Nanobody designs against bacterial acylphosphatase

Target, bacterial acylphosphatase: MKRAHIWVSGKVQGVFYRATAKEIAKRLRLKGWVRNLPDGRVEIVAEGDEDALRAFVDWCWEGPPLARVEDVKVVWEEATGEFDDFYVRY

Starting nanobody binder (both chains are numbered sequentially as shown): EVQLLESGGGEVQPGGSLRLSCAASGFTISLKRMSWYRQAPGKQREWVSTIVAADYTYYAESVKGRFTISRDNAKNTLYLQMSSLRAEDTAVYYCAKRVIRGGGGYRGEKKYYWGQGTLVTVKP

Here is the predicted structure of the unmutated complex.
């Protein structure tokens, strides 16, 4: 089990990014959260299977159809096991 | 080495149905972004539908509710089930794989792999 801490830059708020990320993460059995940052980025923490996390990060570069993703920063960390589901966080 | 081969096009009456197939080789379609596009005569190629990780799907507004994108990972094949077909759906339909080179997302260089296309004709 691995942990990815992810920041997504670009036109990524107001384009269903968080809702879509939540649905995909849950289908991939990832746990954690997604939120909008005041600076316009989207921040995600996700824990789960390494292959699932890599597929999720690949999706983050694409985003939903209305998004225009310009950058994805990923920090890989030790998983904590602290999450019981995947949430949109405010 | 990446190859995409569409099939299943044909002539159909308005309101009819067709299922398009896209056989992929040179890569595994599982978990990958795969898309359908279409091009009517004299028009630019337009996006129709995309499937991404966990089989999450997106549709152009003009086809939502009528078209369904799916895949069979064991056969390495992408599908487009089309129903309630209209004259405006007449086009050559293309299967597509897109990768973004250089890691720049929207601004990154995009490389498209296309099939040869399959013609769908909906009679007037």
């Amino acid at each position: 089990m691995k942990r990815a801490h992810i920041w997504v830059s670009g036109k990524v708020q107001g384009v269903f990014y968080r809702a879509t990320a939540k649905e995909i993460a849950k289908r991939l059995r990832l746990k954690g959260w997604v939120r909008n940052l005041p600076d316009g980025r989207v921040e995600i923490v996700a824990e789960g299977d390494e292959d699932a996390l890599r597929a999720f990060v690949d999706w983050c570069w694409e985003g939903p159809p209305l998004a225009r993703v310009e950058d994805v920063k990923v920090v890989w960390e030790e998983a904590t096991g602290e999450f019981d589901d995947f949430y949109v966080r405010y | 080495e990446v190859q995409l081969l569409e099939s299943g096009g044909g002539e159909v009456q308005p309101g009819g149905s067709l299922r398009l197939s896209c056989a992929a080789s040179g890569f595994t379609i599982s978990l990958k972004r795969m898309s359908w596009y279409r091009q009517a005569p004299g028009k630019q190629r337009e996006w129709v539908s995309t499937i991404v990780a966990a089989d999450y799907t997106y549709y152009a507004e003009s086809v939502k509710g009528r078209f369904t994108i799916s895949r069979d990972n064991a056969k390495n094949t992408l599908y487009l089930q089309m129903s309630s077909l209209r004259a405006e759906d007449t086009a050559v339909y293309y299967c597509a794989k897109r990768v973004i080179r250089g890691g720049g997302g929207y601004r990154g260089e995009k490389k498209y792999y296309w099939g040869q296309g399959t013609l769908v004709t909906v009679k007037p």

Every structure and binding outcome described here is a computed prediction rather than a measurement.

1. What does Y58F/Y106F do to the starting binder? Prediction: It diminishes binding. Each edit removes a hydroxyl while keeping an aromatic ring, at position 58 in CDR2 and position 106 in CDR3. Neither this design nor the starting one is placed reliably on the target, so contacts cannot explain the difference. The starting binder remains the parent sequence, to which new edits are made.

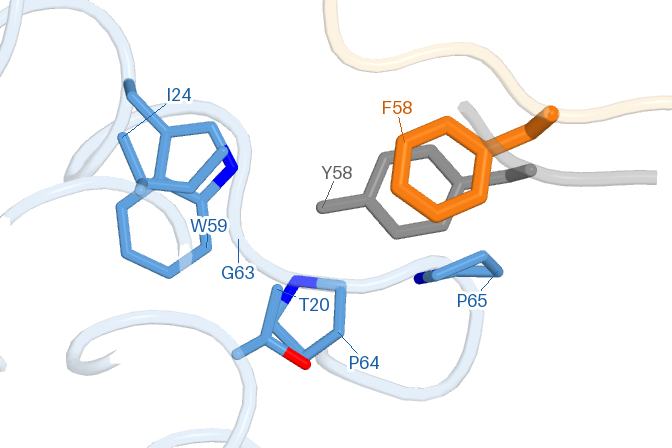
Binder edit Y58F, with the old side chain in gray, the new one in orange, and target T20, I24, W59, G63, P64 and P65 in blue. Here and below, any dashes link polar atoms that lie close in one sampled model; the text counts only contacts that most of the models share.

2. How does the binder fare with L31I/Y58H? Prediction: Binding is expected to diminish. The CDR1 leucine becomes an isomer that branches closer to the backbone, and the CDR2 tyrosine becomes a smaller, more polar ring. The binding position is uncertain before and after, and neither edit is kept.

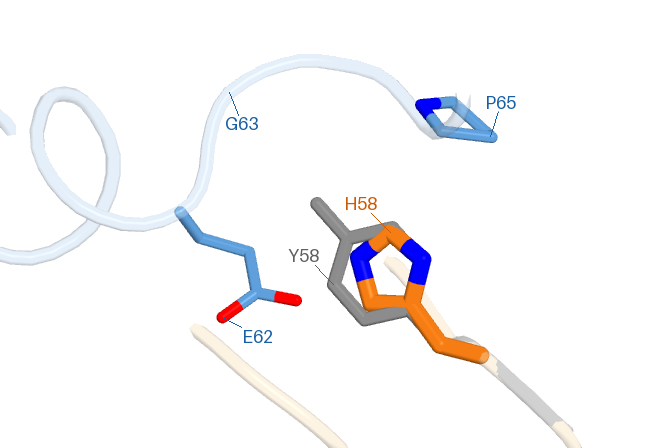
Y58H with target E62, G63 and P65, the old binder laid onto the new pose.

3. What follows from A53P alone, in the binder's CDR2? Prediction: The edit diminishes modelled binding. Proline restricts the backbone and removes an amide hydrogen, but without a dependable complex it is unclear whether either matters here. The parent sequence keeps A53.

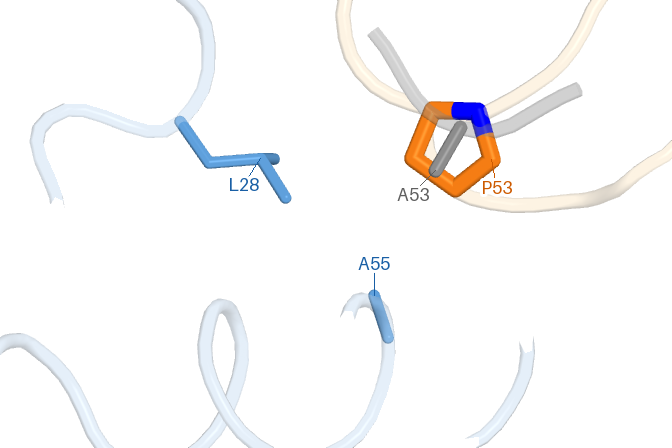
A53P beside target L28 and A55.

4. What is the effect of Y56N/G104H on the binder? Prediction: This pair diminishes binding. A small amide replaces an aromatic ring in CDR2, while a flexible CDR3 glycine gains a side chain. There is no trustworthy interface to interpret, and the parent sequence stands.

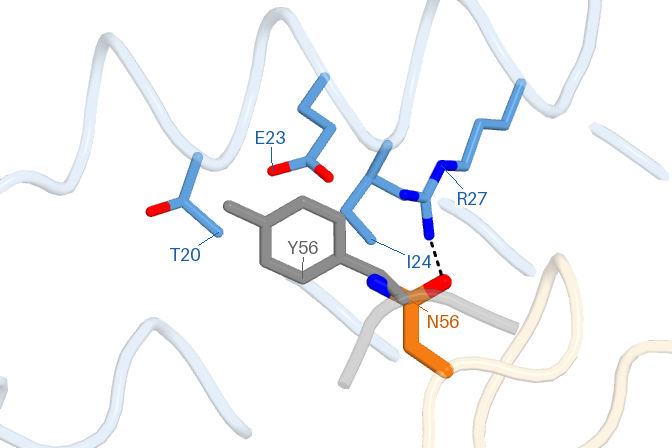
Y56N with target T20, E23, I24 and R27.

5. What if the same binder positions take Y56G/G104D? Prediction: Computed binding diminishes here too. Position 56 loses its side chain and position 104 gains a negative charge. The binder's placement is still unresolved, leaving the cause open, and both edits are dropped.

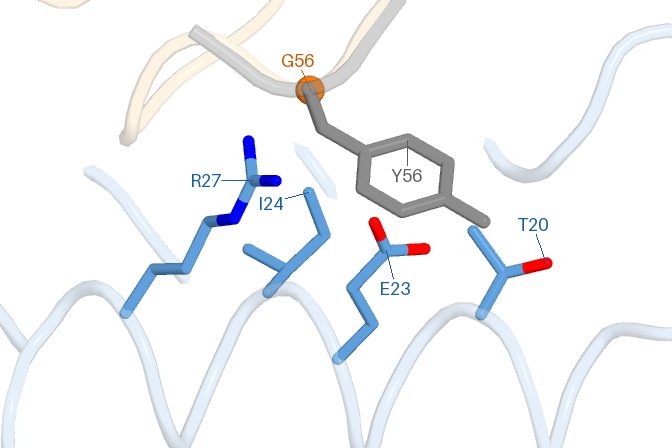
Y56G with target T20, E23, I24 and R27.

6. How does a binder carrying Y58I/G103A compare with the parent sequence? Prediction: It shows diminished binding. Isoleucine removes both ring and hydroxyl from the CDR2 position, and alanine limits the flexibility of CDR3. No reliable contacts are available to account for the result, and the design is set aside.

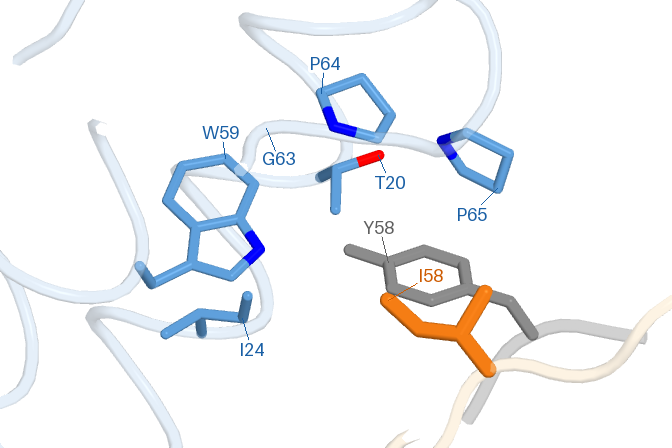
Y58I among target T20, I24, W59, G63, P64 and P65.

7. What happens when the binder takes A54G/Y112D? Prediction: The pair boosts binding greatly. The binder now has a well-defined position, with the backbone of its G54, in CDR2, hydrogen bonded to R27 on a target helix. Glycine may let the loop settle closely against that helix. Binder D112, in CDR3, makes no lasting contact with the target, and this design alone cannot divide the credit. Both edits enter the parent sequence.

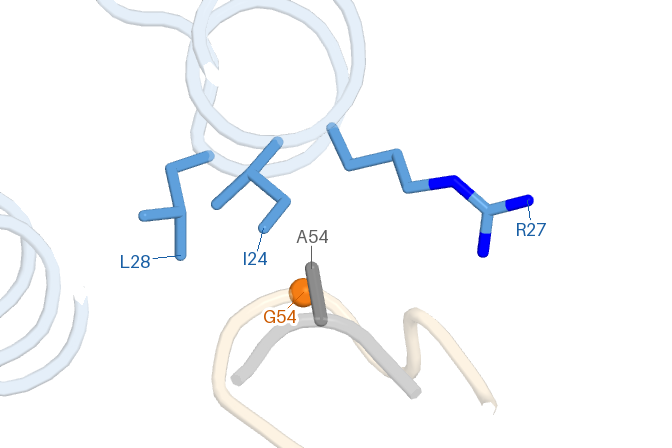
A54G near target I24, R27 and L28.

8. What does R33W do in the binder's CDR1? Prediction: Binding diminishes. Binder R33 lies against target E62 and forms a salt bridge with it. Tryptophan gives up that bridge and spreads across target D58, W59 and E62, while binder V52 loses contact with target W59 and binder I100 with target E62. The bulky ring may be gaining its contacts at its neighbors' expense. The edit is not kept.

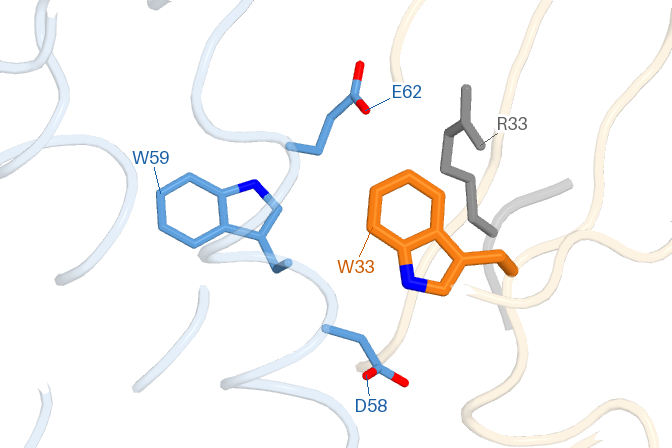
R33W with target D58, W59 and E62.

9. How does the binder respond to L31I/G103D? Prediction: Binding diminishes sharply, and the complex is no longer well defined. In the parent sequence, L31 in CDR1 rests against target D51 and A55, and G103 in CDR3 makes a backbone-to-backbone hydrogen bond with target V69. Aspartate could disturb that close approach, or isoleucine could fit the helix poorly, but the two effects cannot be separated. Both edits are discarded.

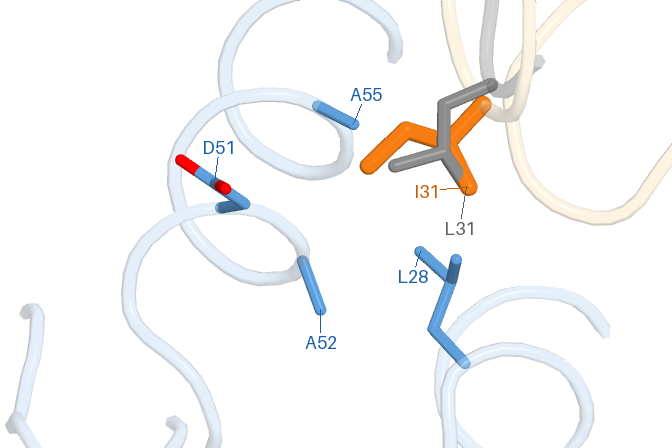
L31I near target L28, D51, A52 and A55.

10. What comes of the binder edits R33H/G54Q? Prediction: They greatly diminish binding, leaving the binder without a reliable placement. Histidine is shorter than arginine and mostly neutral, so it is unlikely to preserve the salt bridge to target E62. Glutamine adds bulk where the binder's G54 backbone bonds to target R27. Either change could be responsible, and the parent sequence stays as it is.

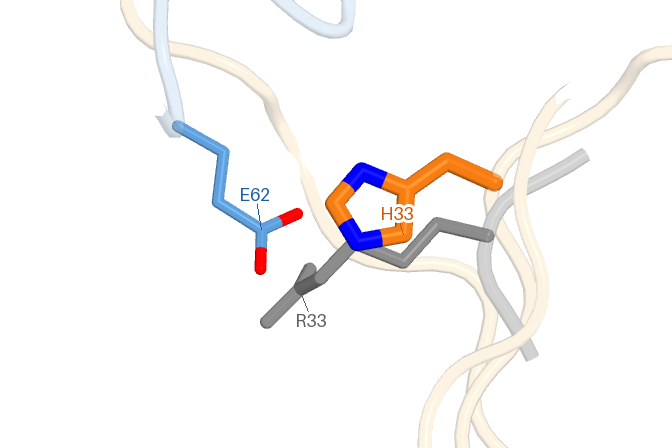
R33H beside target E62.

11. Where does Y58F/G105D leave the binder? Prediction: Binding is strongly diminished, and the docking becomes uncertain. Binder Y58 hydrogen bonds to target W59 and lies against target P64 and P65; phenylalanine lacks the hydroxyl for such a bond. Binder G105, in CDR3, only grazes target W61, but aspartate there might reshape the loop or be repelled by nearby acidic residues. Neither edit can be singled out, and neither is kept.

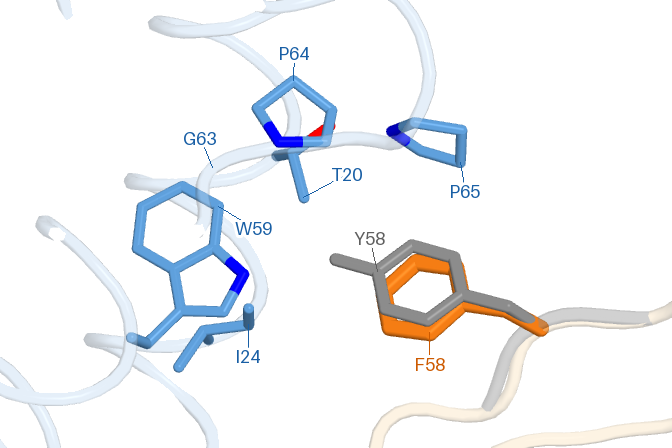
Y58F laid onto the earlier design's pose, with target T20, I24, W59, G63, P64 and P65.

12. What happens when G54A restores the binder's original alanine? Prediction: The reversal diminishes binding. Alanine keeps the backbone hydrogen bond to target R27 and also presses against that residue, but binder D55 and Y56 lose their own contacts with it. Binder Y58 gains contact with target E62 and a hydrogen bond to the target G63 backbone, while binder V52 parts from target W59. Even a methyl group seems to disturb the seating of CDR2, and G54 stays. This design differs from the start only by Y112D yet has a defined interface, which suggests that D112 also contributes to design 7.

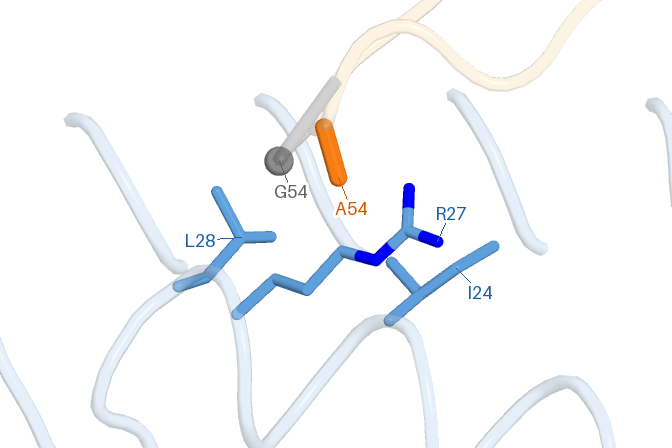
G54A near target I24, R27 and L28.

13. What does the combination R33S/G54A do to the binder? Prediction: Binding is about unchanged, although the binder shifts on the target. Serine trades the salt bridge with target E62 for hydrogen bonding to target D58, and alanine meets target R27 and L28. Binder W47, T50 and K110 gain contacts with target P65, E62 and V69, respectively, while binder A53, D55 and Y56 lose theirs with target L28, R27 and T20. Since G54A alone is unfavorable, serine appears to compensate, hinting that the salt bridge is dispensable. The parent sequence is retained.

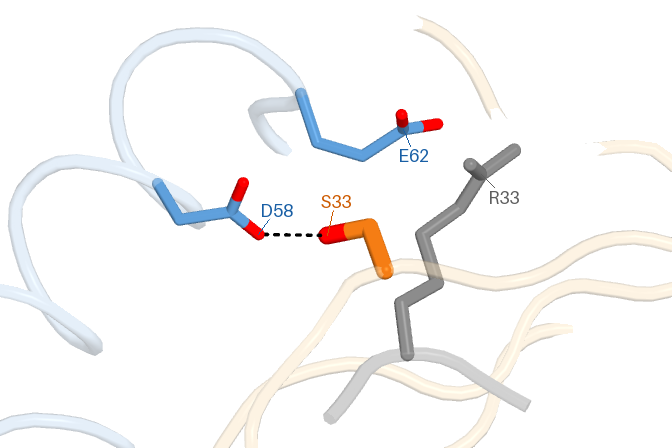
R33S with target D58 and E62.

14. How does the binder fare with R33I alone? Prediction: This edit gives binding a large boost. Isoleucine stays against target E62 without forming a salt bridge. A compact, branched side chain may fit the nonpolar stem of that glutamate better than long, flexible arginine, while avoiding the crowding suspected for tryptophan. The contacts alone do not explain the size of the gain. R33I joins the parent sequence.

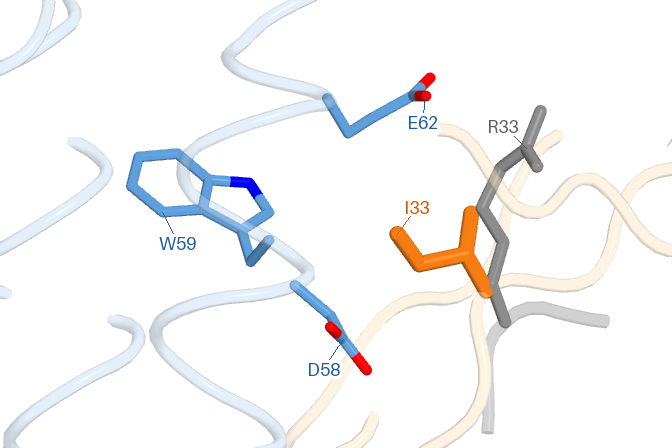
R33I with target D58, W59 and E62.

15. What is the effect of R101S in the binder's CDR3? Prediction: Binding holds roughly steady. The arginine only brushes target W61, and serine makes no persistent contact, so neither length nor charge seems important here. The parent sequence keeps R101.

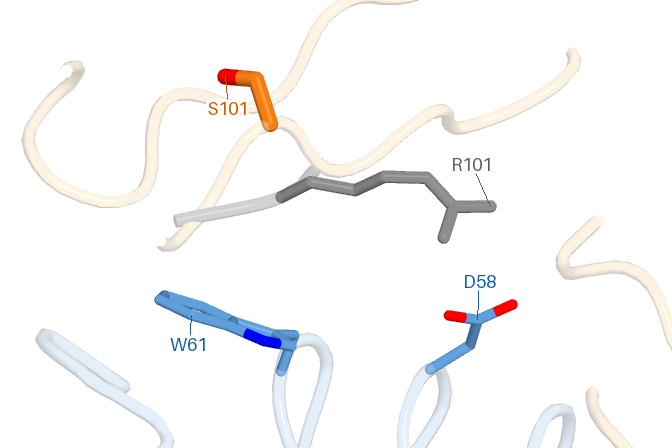
R101S near target D58 and W61.

16. What follows when the binder takes A53P/K111Y? Prediction: Together the edits boost binding. Proline sits against target L28 and A55 just as alanine does, and CDR3 position 111 has no stable target contact before or after. Binder Y58 gains a hydrogen bond to the backbone of target G63. Proline may hold CDR2 in a suitable shape, but A53P alone is unfavorable in design 3, so any benefit would depend on the surrounding sequence, and K111Y may act indirectly. Both edits are carried forward.

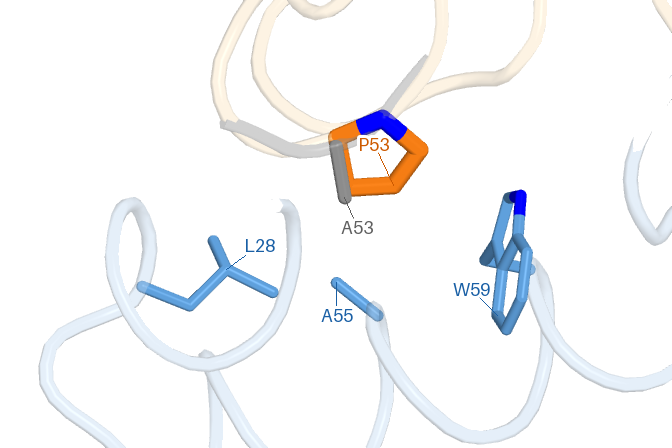
A53P with target L28, A55 and W59.

17. What does Y106I do in the binder's CDR3? Prediction: It leaves binding much the same. Tyrosine skims target W61, and isoleucine makes only glancing contact with target W61, D71 and V72. The backbone of binder R107 gains a hydrogen bond to target D71, while binder I33 and I100 lose contact with target D58. These changes may offset each other, and the edit is not adopted.

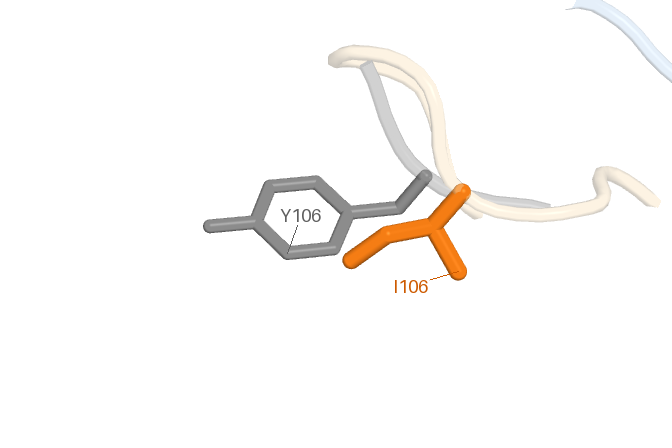
Y106I, with no target residue close enough to be drawn.

18. How does a binder with L31G/P53A compare with the parent sequence? Prediction: Its binding is diminished. Binder L31 rests on target A55, which glycine hardly reaches, whereas alanine at position 53 preserves the contacts with target L28 and A55. Binder V52 also loses contact with target I24, and binder I100 with target D58. Reduced packing and looser loops are both plausible causes, but neither edit is isolated. The parent sequence stands.

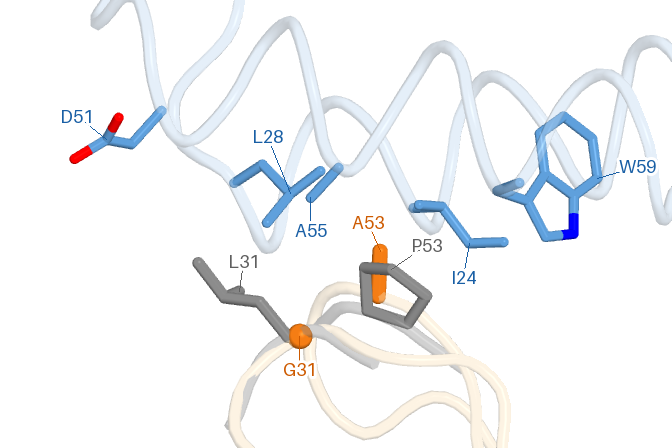
L31G/P53A with target I24, L28, D51, A55 and W59.

The best design overall is design 16, which carries R33I/A53P/A54G/K111Y/Y112D. Together these edits are predicted to boost binding greatly over the starting nanobody.

Its sequence: EVQLLESGGGEVQPGGSLRLSCAASGFTISLKIMSWYRQAPGKQREWVSTIVPGDYTYYAESVKGRFTISRDNAKNTLYLQMSSLRAEDTAVYYCAKRVIRGGGGYRGEKYDYWGQGTLVTVKP

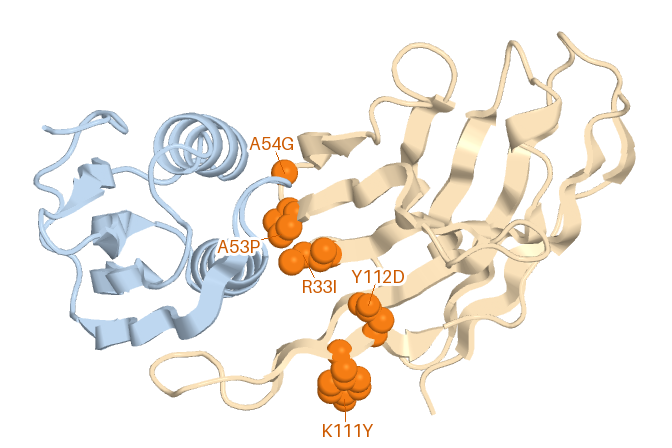
The whole final complex, with the target in pale blue, the binder in pale orange, and side chains that differ from the start as orange spheres.

Against this target, the predictions favor a CDR2 that lies close to the helices. Compact nonpolar binder residues suit this surface: V52 meets target I24 and W59, and P53 meets target L28 and A55. Glycine is preferred at binder position 54, where its backbone and that of D55 hydrogen bond to target R27. Binder Y56 covers target T20, E23, I24 and R27. Binder Y58 lies against target T20, P64 and P65 and hydrogen bonds to target W59 and the G63 backbone. These contacts argue for keeping both tyrosines, although neither is edited alone. Binder W47, in the framework, adds packing against target P65.

Around the target's acidic D58 and E62, the favored residue at binder position 33 is isoleucine, while binder R98 supplies a salt bridge to target E62. Binder L31 provides aliphatic contact with target A55, as does binder I100 with target D58 and W61. Binder K110 lies along target W61 and hydrogen bonds to its backbone. Binder Y111 and D112 belong to the favored sequence without steady target contacts, and positions 101 and 106 tolerate serine and isoleucine, respectively.

The predictions disfavor tryptophan at binder position 33 and added bulk at 54. With less certainty, because the evidence comes from paired edits, they also disfavor replacing binder L31, Y56 or Y58, or adding side chains, such as aspartate, to the CDR3 glycines at 103 to 105.